A helical minibinder against oleandomycin glycosyltransferase

The surface of oleandomycin glycosyltransferase covered by this minibinder is a patchwork of loops and helical segments. Exposed aromatic and proline side chains lie among serines and threonines, offering both nonpolar surface and hydrogen-bonding partners. The enzyme comes from Micrococcales, and the sequence shown may be a single domain of it.

Target sequence: MRDWIDAGGDPIVYVSLGSFLSVRGDVLARIAAALRDLDVRVALATGSTDRAELGDIPSDWLVRPFLPQVTLLAHADLAVTHGGNNSVTEAATAGVPMLVLPLSTDQFAGAAALEDAGLGIALAPNVATVTELRQAAKLLLNPSGAQRAGLDAIAASLTRSPGPQRAYQALAGGIRPEQAAR

Starting binder, 68 residues: SLKEEIKRLEKEEERLFKIYKKLAKEFKANMKAGNLEKAGEVLQMMDAVQFQGQVVVEEIEKLEDLMS

Modelled complex:
Amino acid sequence: MRDWIDAGGDPIVYVSLGSFLSVRGDVLARIAAALRDLDVRVALATGSTDRAELGDIPSDWLVRPFLPQVTLLAHADLAVTHGGNNSVTEAATAGVPMLVLPLSTDQFAGAAALEDAGLGIALAPNVATVTELRQAAKLLLNPSGAQRAGLDAIAASLTRSPGPQRAYQALAGGIRPEQAAR
Amino acid sequence: SLKEEIKRLEKEEERLFKIYKKLAKEFKANMKAGNLEKAGEVLQMMDAVQFQGQVVVEEIEKLEDLMS
Repeated sequence: MRDWIDAGGDPIVYVSLGSFLSVRGDVLARIAAALRDLDVRVALATGSTDRAELGDIPSDWLVRPFLPQVTLLAHADLAVTHGGNNSVTEAATAGVPMLVLPLSTDQFAGAAALEDAGLGIALAPNVATVTELRQAAKLLLNPSGAQRAGLDAIAASLTRSPGPQRAYQALAGGIRPEQAAR
Repeated sequence: SLKEEIKRLEKEEERLFKIYKKLAKEFKANMKAGNLEKAGEVLQMMDAVQFQGQVVVEEIEKLEDLMS
């Protein structure tokens, strides 16, 4: 793992989707196709998806059913996630911008908060195209100074007061109805 | 030893992956059959196995780092 992390100078993209999306090889294949044409190194958790369903995968990508998420997020420049509370909390704690593919009401609301803060982009997993995914990834890989500062401020706050629900609270700046509902 | 513990964890990772693949097939079959309550139960089991898999591979990474 350490050798792969240290092997190059290109940005690292960490891809891990929840169990529902991990049975969707078509979604993972579109993400892989979007990232393949960028100058990035990708660590991709396949879950239950057969590697053959992903298409042509560069040999320097790290592709496994399970990946050490905390370790990889500490070195990542972009996280592609379904928006689960643990994944968002870990990415935000690491100061990593997020491309979110939400499926539930809580995930959609949290993704909207990330977008409003300029710290993430949400795309609908069932309809997002390769081109839309690629453009979102390019934007998030090149954050403005203000976006970088915002990511760092949230990371510092979460490091002082960790918790699975804190990432959404910090982004929202207050109490949110979806946190009260679930 | 650390090498023995890493080997034990690698076997656990393989075991978890086999379970995860089996649950994924079961989930897809229940969705296709319209058995949505059962599909939801299987999905909850898949979430638990995925979390266990992440914990196992994170522990392997920690032990490998200690050996370096």

All structures here are modeled, and every statement about binding is a prediction drawn from a computed interface, not a measurement.

The binder presents two helices. The first meets the target's Pro65 and Phe66 and reaches to its Phe20 and Val23. The second runs from the target's Ser19, along the Phe66 to Thr71 stretch, to Met1 and Arg2. Each variant is compared with the parent sequence, meaning the best design up to that point. Mutations always refer to the binder.

The first variant combines Tyr20 to Phe with Glu58 to Lys and is predicted to bind more weakly. In the parent, Tyr20 on the first helix hydrogen-bonds to the target's Ser19 and Ser22, while Glu58 on the second bonds to the target's Thr71 and the backbone of Val70 and Thr71. The mutations remove a hydroxyl and reverse a charge, but the variant has no reliable modeled placement, so neither can be singled out.

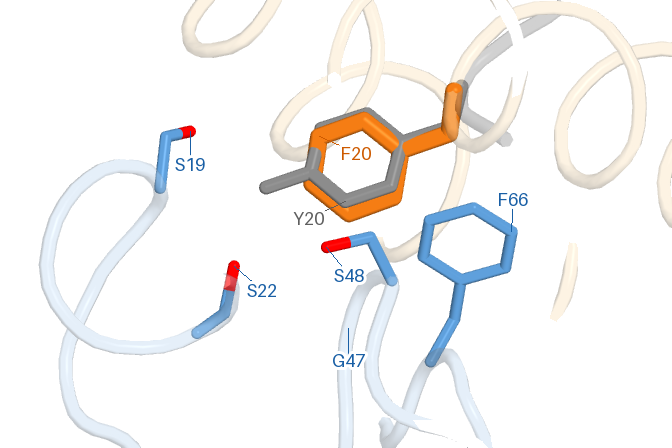
Tyr20 to Phe near the target's Ser19, Ser22 and Phe66, with the old side chain gray, the new one orange and target residues blue. Each close-up shows one of several predicted models, with close polar atoms joined by dashes; only those that persist from model to model count as bonds in the text.

Gln54 to Leu with Glu61 to Arg also gives weaker predicted binding. Both sit on the second helix, where Gln54 skims the target around Leu67 and Gln69, and Glu61 rests against its Met1. An arginine might be repelled by the target's nearby Arg2, although the variant's position is too uncertain to confirm this.

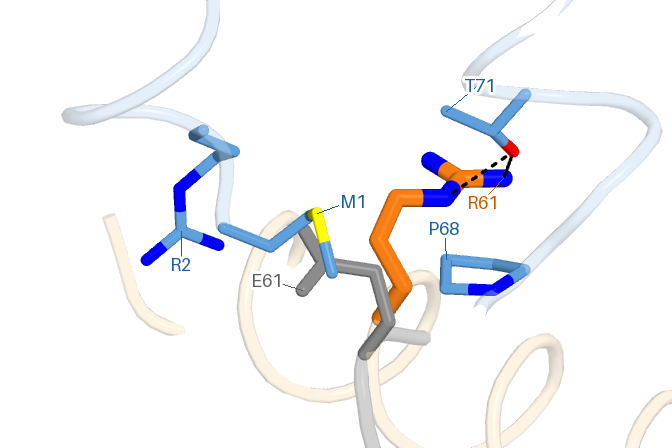
Glu61 to Arg beside the target's Met1, Arg2, Pro68 and Thr71.

With Phe27 to Trp and Glu61 to Thr, predicted binding is essentially unchanged. The larger ring on the first helix covers the same target residues, Phe20 and Val23. Thr61 keeps the target's Met1 and adds Pro68 and Thr71, while the binder's Lys28 loses touch with Val23. Gains and losses may cancel, and the parent sequence is retained.

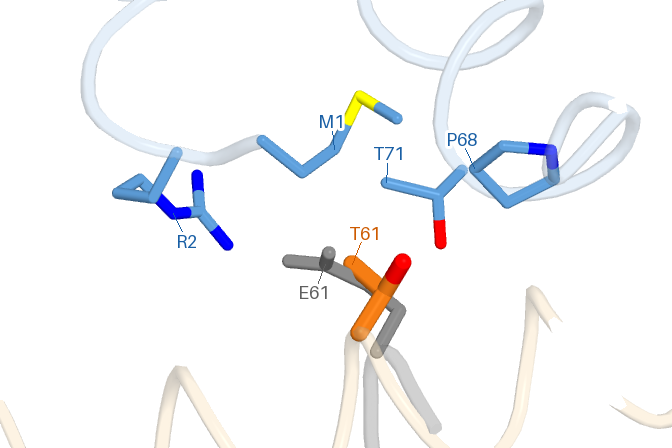
Glu61 to Thr among the target's Met1, Arg2, Pro68 and Thr71.

A variant carrying Gln50 to Trp and Gln54 to Trp is predicted to bind more weakly. Gln50, a helical turn from Gln54, originally hydrogen-bonds to the target's Ser19. Two bulky indoles may be more than this face of the helix can accommodate, but no dependable arrangement of the complex emerges.

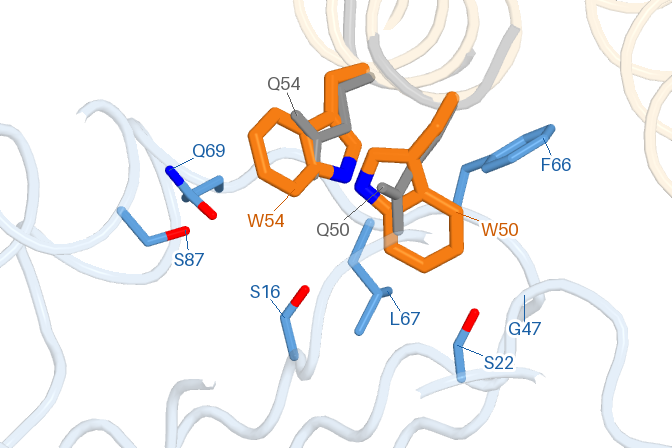
Gln50 to Trp and Gln54 to Trp, with target residues including Ser16, Ser22, Phe66 and Gln69.

Pairing Gly53 to Ile with Glu58 to Met likewise weakens predicted binding. Gly53, on the second helix, only grazes the target's Phe66, and a branched side chain could crowd that ring. Methionine also cannot reproduce the hydrogen bonds of Glu58. Both explanations are tentative, since the model cannot place this variant with confidence.

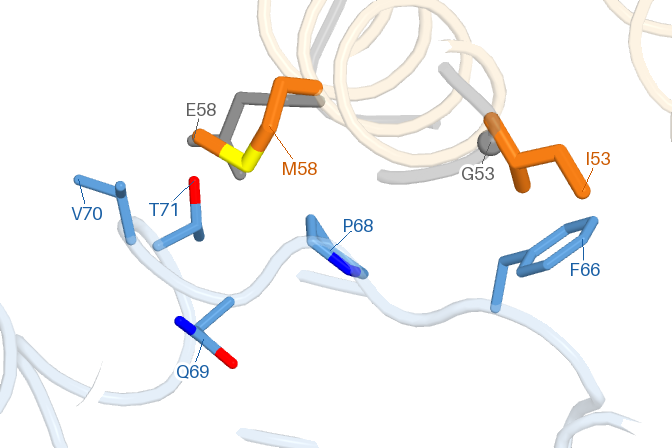
Gly53 to Ile and Glu58 to Met, laid onto the earlier design's pose, near the target's Phe66, Pro68 and Thr71.

The variant with Gly53 to Trp and Asp65 to Glu is predicted to bind much more weakly. Asp65, near the end of the second helix, forms a salt bridge with the target's Arg2, and glutamate preserves the necessary charge. Crowding of the target's Phe66 by tryptophan is thus the likelier cause, though the mutations are not separated and the binding geometry is again unresolved.

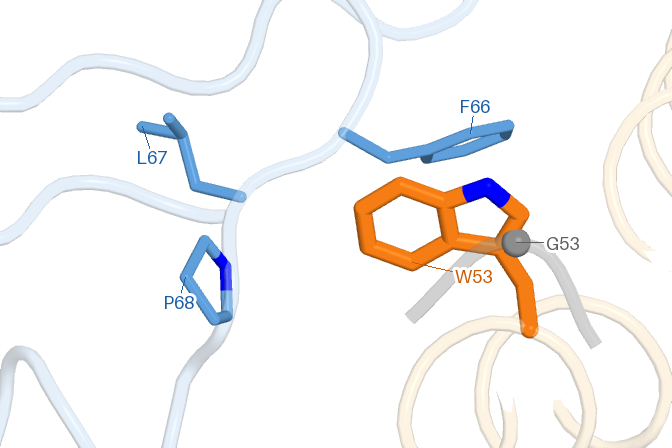
Gly53 to Trp beside the target's Phe66, Leu67 and Pro68.

Leu43 to Glu, made alone, is predicted to bind more tightly. Leucine, early in the second helix, lies against the target's Ser19 and Phe20, whereas glutamate only brushes them. The contacts do not explain the gain, though a polar group may suit a partly exposed site. Glu43 enters the parent sequence.

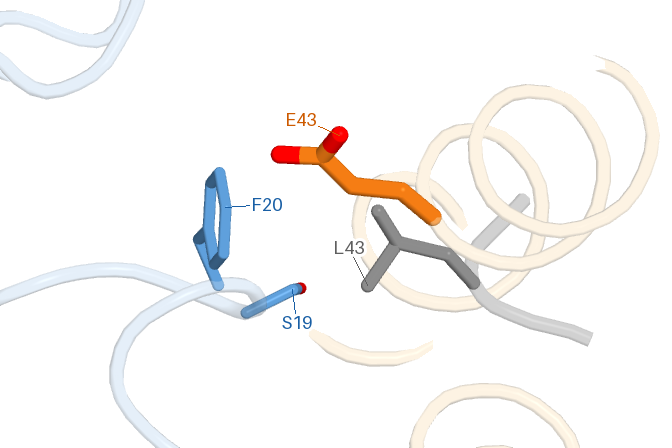
Leu43 to Glu next to the target's Ser19 and Phe20.

Next come Phe17 to Glu and Tyr20 to Leu, which together tighten predicted binding. On the first helix, Glu17 retains contact with the target's Pro65. Leu20 gives up the tyrosine's hydrogen bonds but still fits against the target's Gly47, Ser48 and Phe66. The binder's Leu16 and Gln50 now reach Phe66, and its Glu58 bonds to the Gln69 backbone, while Phe27 leaves the target's Phe20 and Asp47 loses a backbone hydrogen bond with Ser19. Smaller side chains may let the helices settle around Phe66. Both mutations are carried forward.

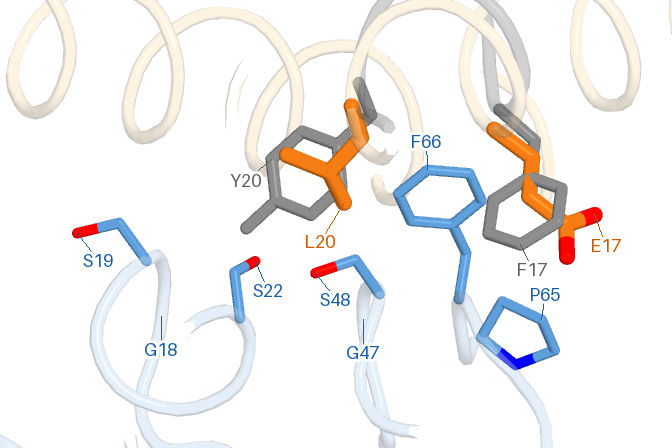
Phe17 to Glu and Tyr20 to Leu, with the target's Ser19, Ser22, Gly47, Ser48, Pro65 and Phe66.

Predicted binding is much weaker for Lys28 to Tyr with Glu58 to Ile. Tyr28, on the first helix, touches the target's Val23 just as lysine does. Ile58 keeps the target's Pro68 but forfeits all of the glutamate's hydrogen bonds to the Gln69 to Thr71 segment. A nonpolar group may leave those donors poorly satisfied, although a cost from Tyr28 cannot be excluded.

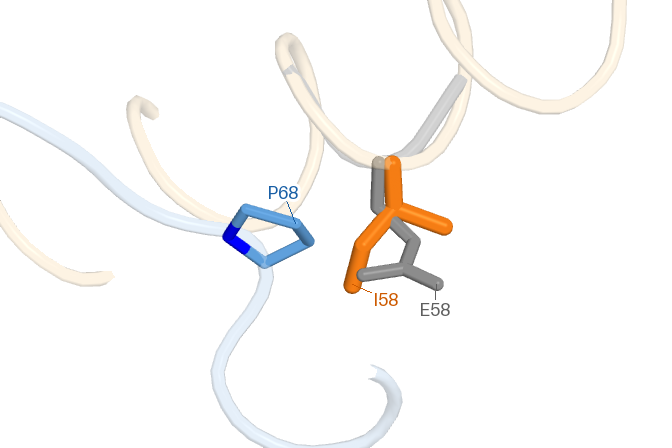
Glu58 to Ile beside the target's Pro68, with the old binder laid onto the new pose.

Glu58 to Ser on its own leaves predicted binding about the same. Serine makes none of those hydrogen bonds and scarcely reaches the target's Pro68. Elsewhere, the binder's Phe27 regains the target's Phe20, and its Gln50 leaves Phe66. The glutamate's bonds therefore appear dispensable here, perhaps because a small polar residue leaves room for water. The parent sequence keeps Glu58.

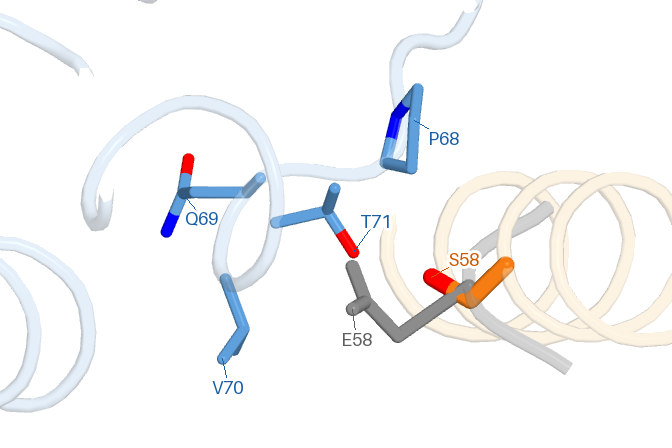
Glu58 to Ser facing the target's Pro68, Gln69, Val70 and Thr71.

When Gln50 to Arg accompanies Glu58 to Asp, the binder is predicted to bind much more weakly. Arg50 holds the glutamine's contact with the target's Gly18 but not with Phe66. The shorter Asp58 still bonds to the target's Thr71, though no longer to the Gln69 and Val70 backbone. Since serine is tolerated at 58, suspicion falls on burying a long, charged arginine, but this variant does not isolate it.

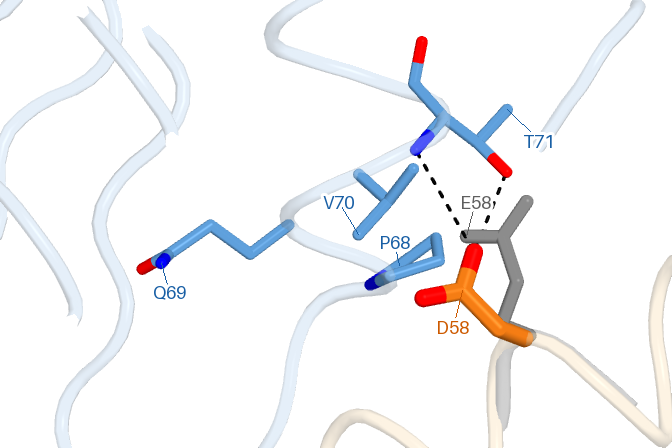
Glu58 to Asp near the target's Pro68 to Thr71 segment, with the old binder laid onto the new pose.

Weaker binding is predicted for the single mutation Glu13 to Met. Either side chain on the first helix lies against the target's Phe66, and the binder's Glu61 even gains a contact with Pro68. These contacts do not account for the loss, which may reflect the missing negative charge.

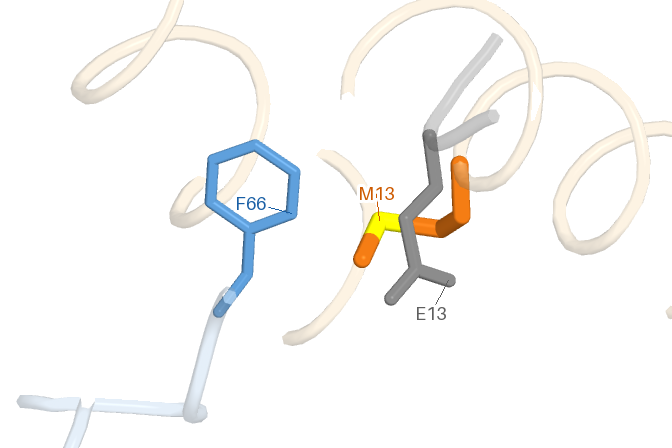
Glu13 to Met beside the target's Phe66.

Glu17 to His yields a variant predicted to bind more tightly. Glutamate touches only the target's Pro65, whereas histidine spans Pro65 and Phe66, plausibly because a flat, compact ring suits both. The binder's Phe27 recovers the target's Phe20, and the gain comes despite Glu58 losing its bonds to the Gln69 and Val70 backbone. His17 joins the parent sequence.

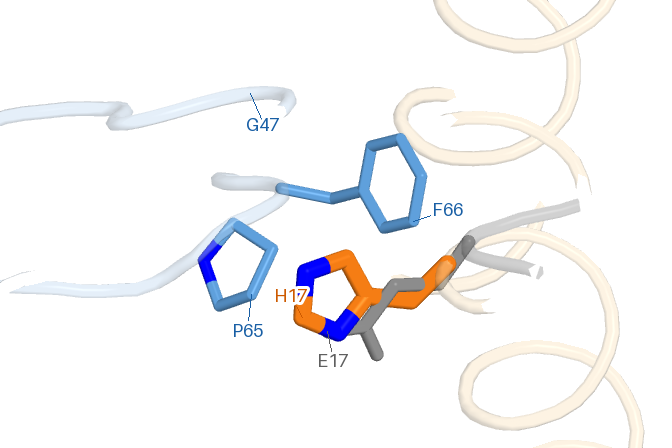
Glu17 to His with the target's Gly47, Pro65 and Phe66.

The combination of Val57 to Leu and Glu61 to Met also tightens predicted binding. On the second helix, Leu57 keeps the target's Phe66, Leu67 and Pro68 and extends to Met1. Met61 spreads from the target's Met1 to Arg2, Ile5, Pro68 and Thr71. The pair appears to fill a largely nonpolar patch between the target's N terminus and Pro68. Meanwhile, the binder's Glu13 trades Phe66 for a salt bridge with Arg64, and its Gln50 and Gln54 hydrogen-bond to Ser19 and Gln69, respectively. Both mutations are retained, with the credit shared.

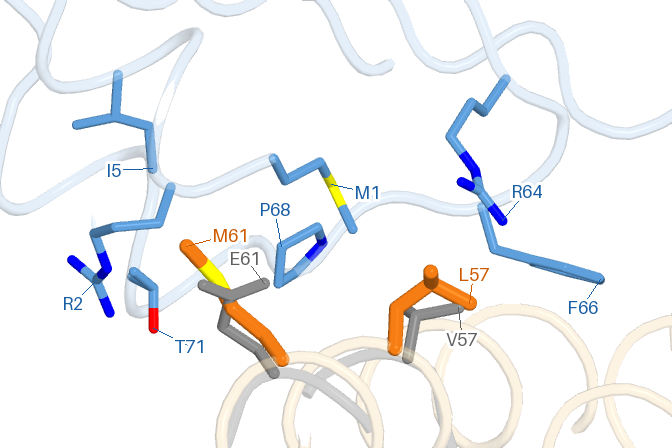
Val57 to Leu and Glu61 to Met among the target's Met1, Arg2, Ile5, Phe66, Pro68 and Thr71.

Gln54 to Ser with Glu58 to Tyr is predicted to bind much more weakly. Serine is too short to maintain the hydrogen bond to the target's Gln69. Tyrosine makes only glancing contact with the target's Pro68 and Thr71, where the parent's glutamate bonds to Val70 and Thr71. The binder's Met61 also loses Ile5, suggesting that this end of the helix sits less snugly.

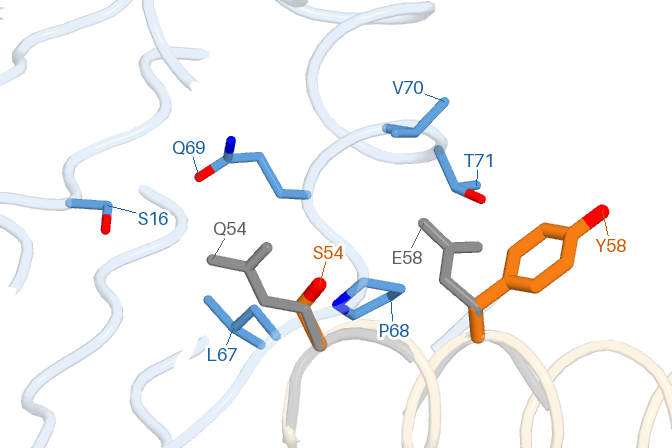
Gln54 to Ser and Glu58 to Tyr, with the target's Ser16 and Leu67 to Thr71.

For Leu16 to Tyr with Glu58 to Tyr, predicted binding is weaker. Tyr16, on the first helix, preserves contact with the target's Phe66, while Tyr58 again makes no hydrogen bonds. The binder's Leu57 gains the target's Arg64, but its Gln54 loses the bond to Gln69 and its Met61 withdraws from Arg2 and Ile5. The recurring loss at Ile5 hints that the bulk of Tyr58 disturbs its neighbors.

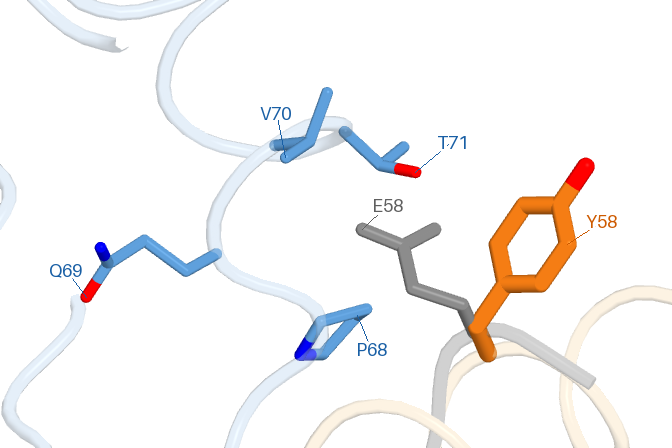
Glu58 to Tyr facing the target's Pro68, Gln69, Val70 and Thr71.

The best design is therefore the standing parent sequence, which differs from the start by Phe17 to His, Tyr20 to Leu, Leu43 to Glu, Val57 to Leu and Glu61 to Met. It is predicted to bind much more tightly than the starting binder, through a confidently modeled interface.

Final binder: SLKEEIKRLEKEEERLHKILKKLAKEFKANMKAGNLEKAGEVEQMMDAVQFQGQVVLEEIMKLEDLMS

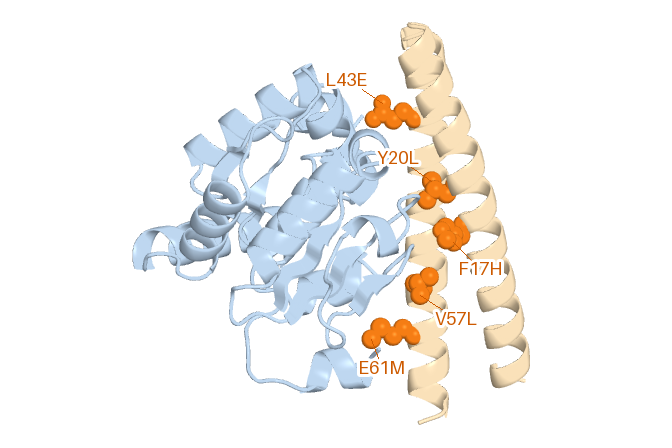
The whole final complex, with the target pale blue, the binder pale orange and side chains that differ from the start as orange spheres.

The predictions favor a binder that surrounds the target's Pro65 to Pro68 loop with medium-sized side chains: leucines at 16, 20 and 57 against Phe66, and histidine at 17 against Pro65. Binder Met61 extends this nonpolar cover to the target's Met1 and Ile5, and an aromatic ring at 27 covers its Phe20 and Val23. Polar groups complete the modeled interface, with binder Asp47 and Gln50 bonding to Ser19, Gln54 to Gln69, and acids at 13 and 65 pairing with Arg64 and Arg2. Glutamate is preferred to leucine at 43, and position 58 accepts glutamate or serine. The predictions disfavor methionine at 13 and, on the evidence of paired mutations only, bulk at 53, replacement of the glutamines at 50 and 54, and large nonpolar, aromatic or positive side chains at 58.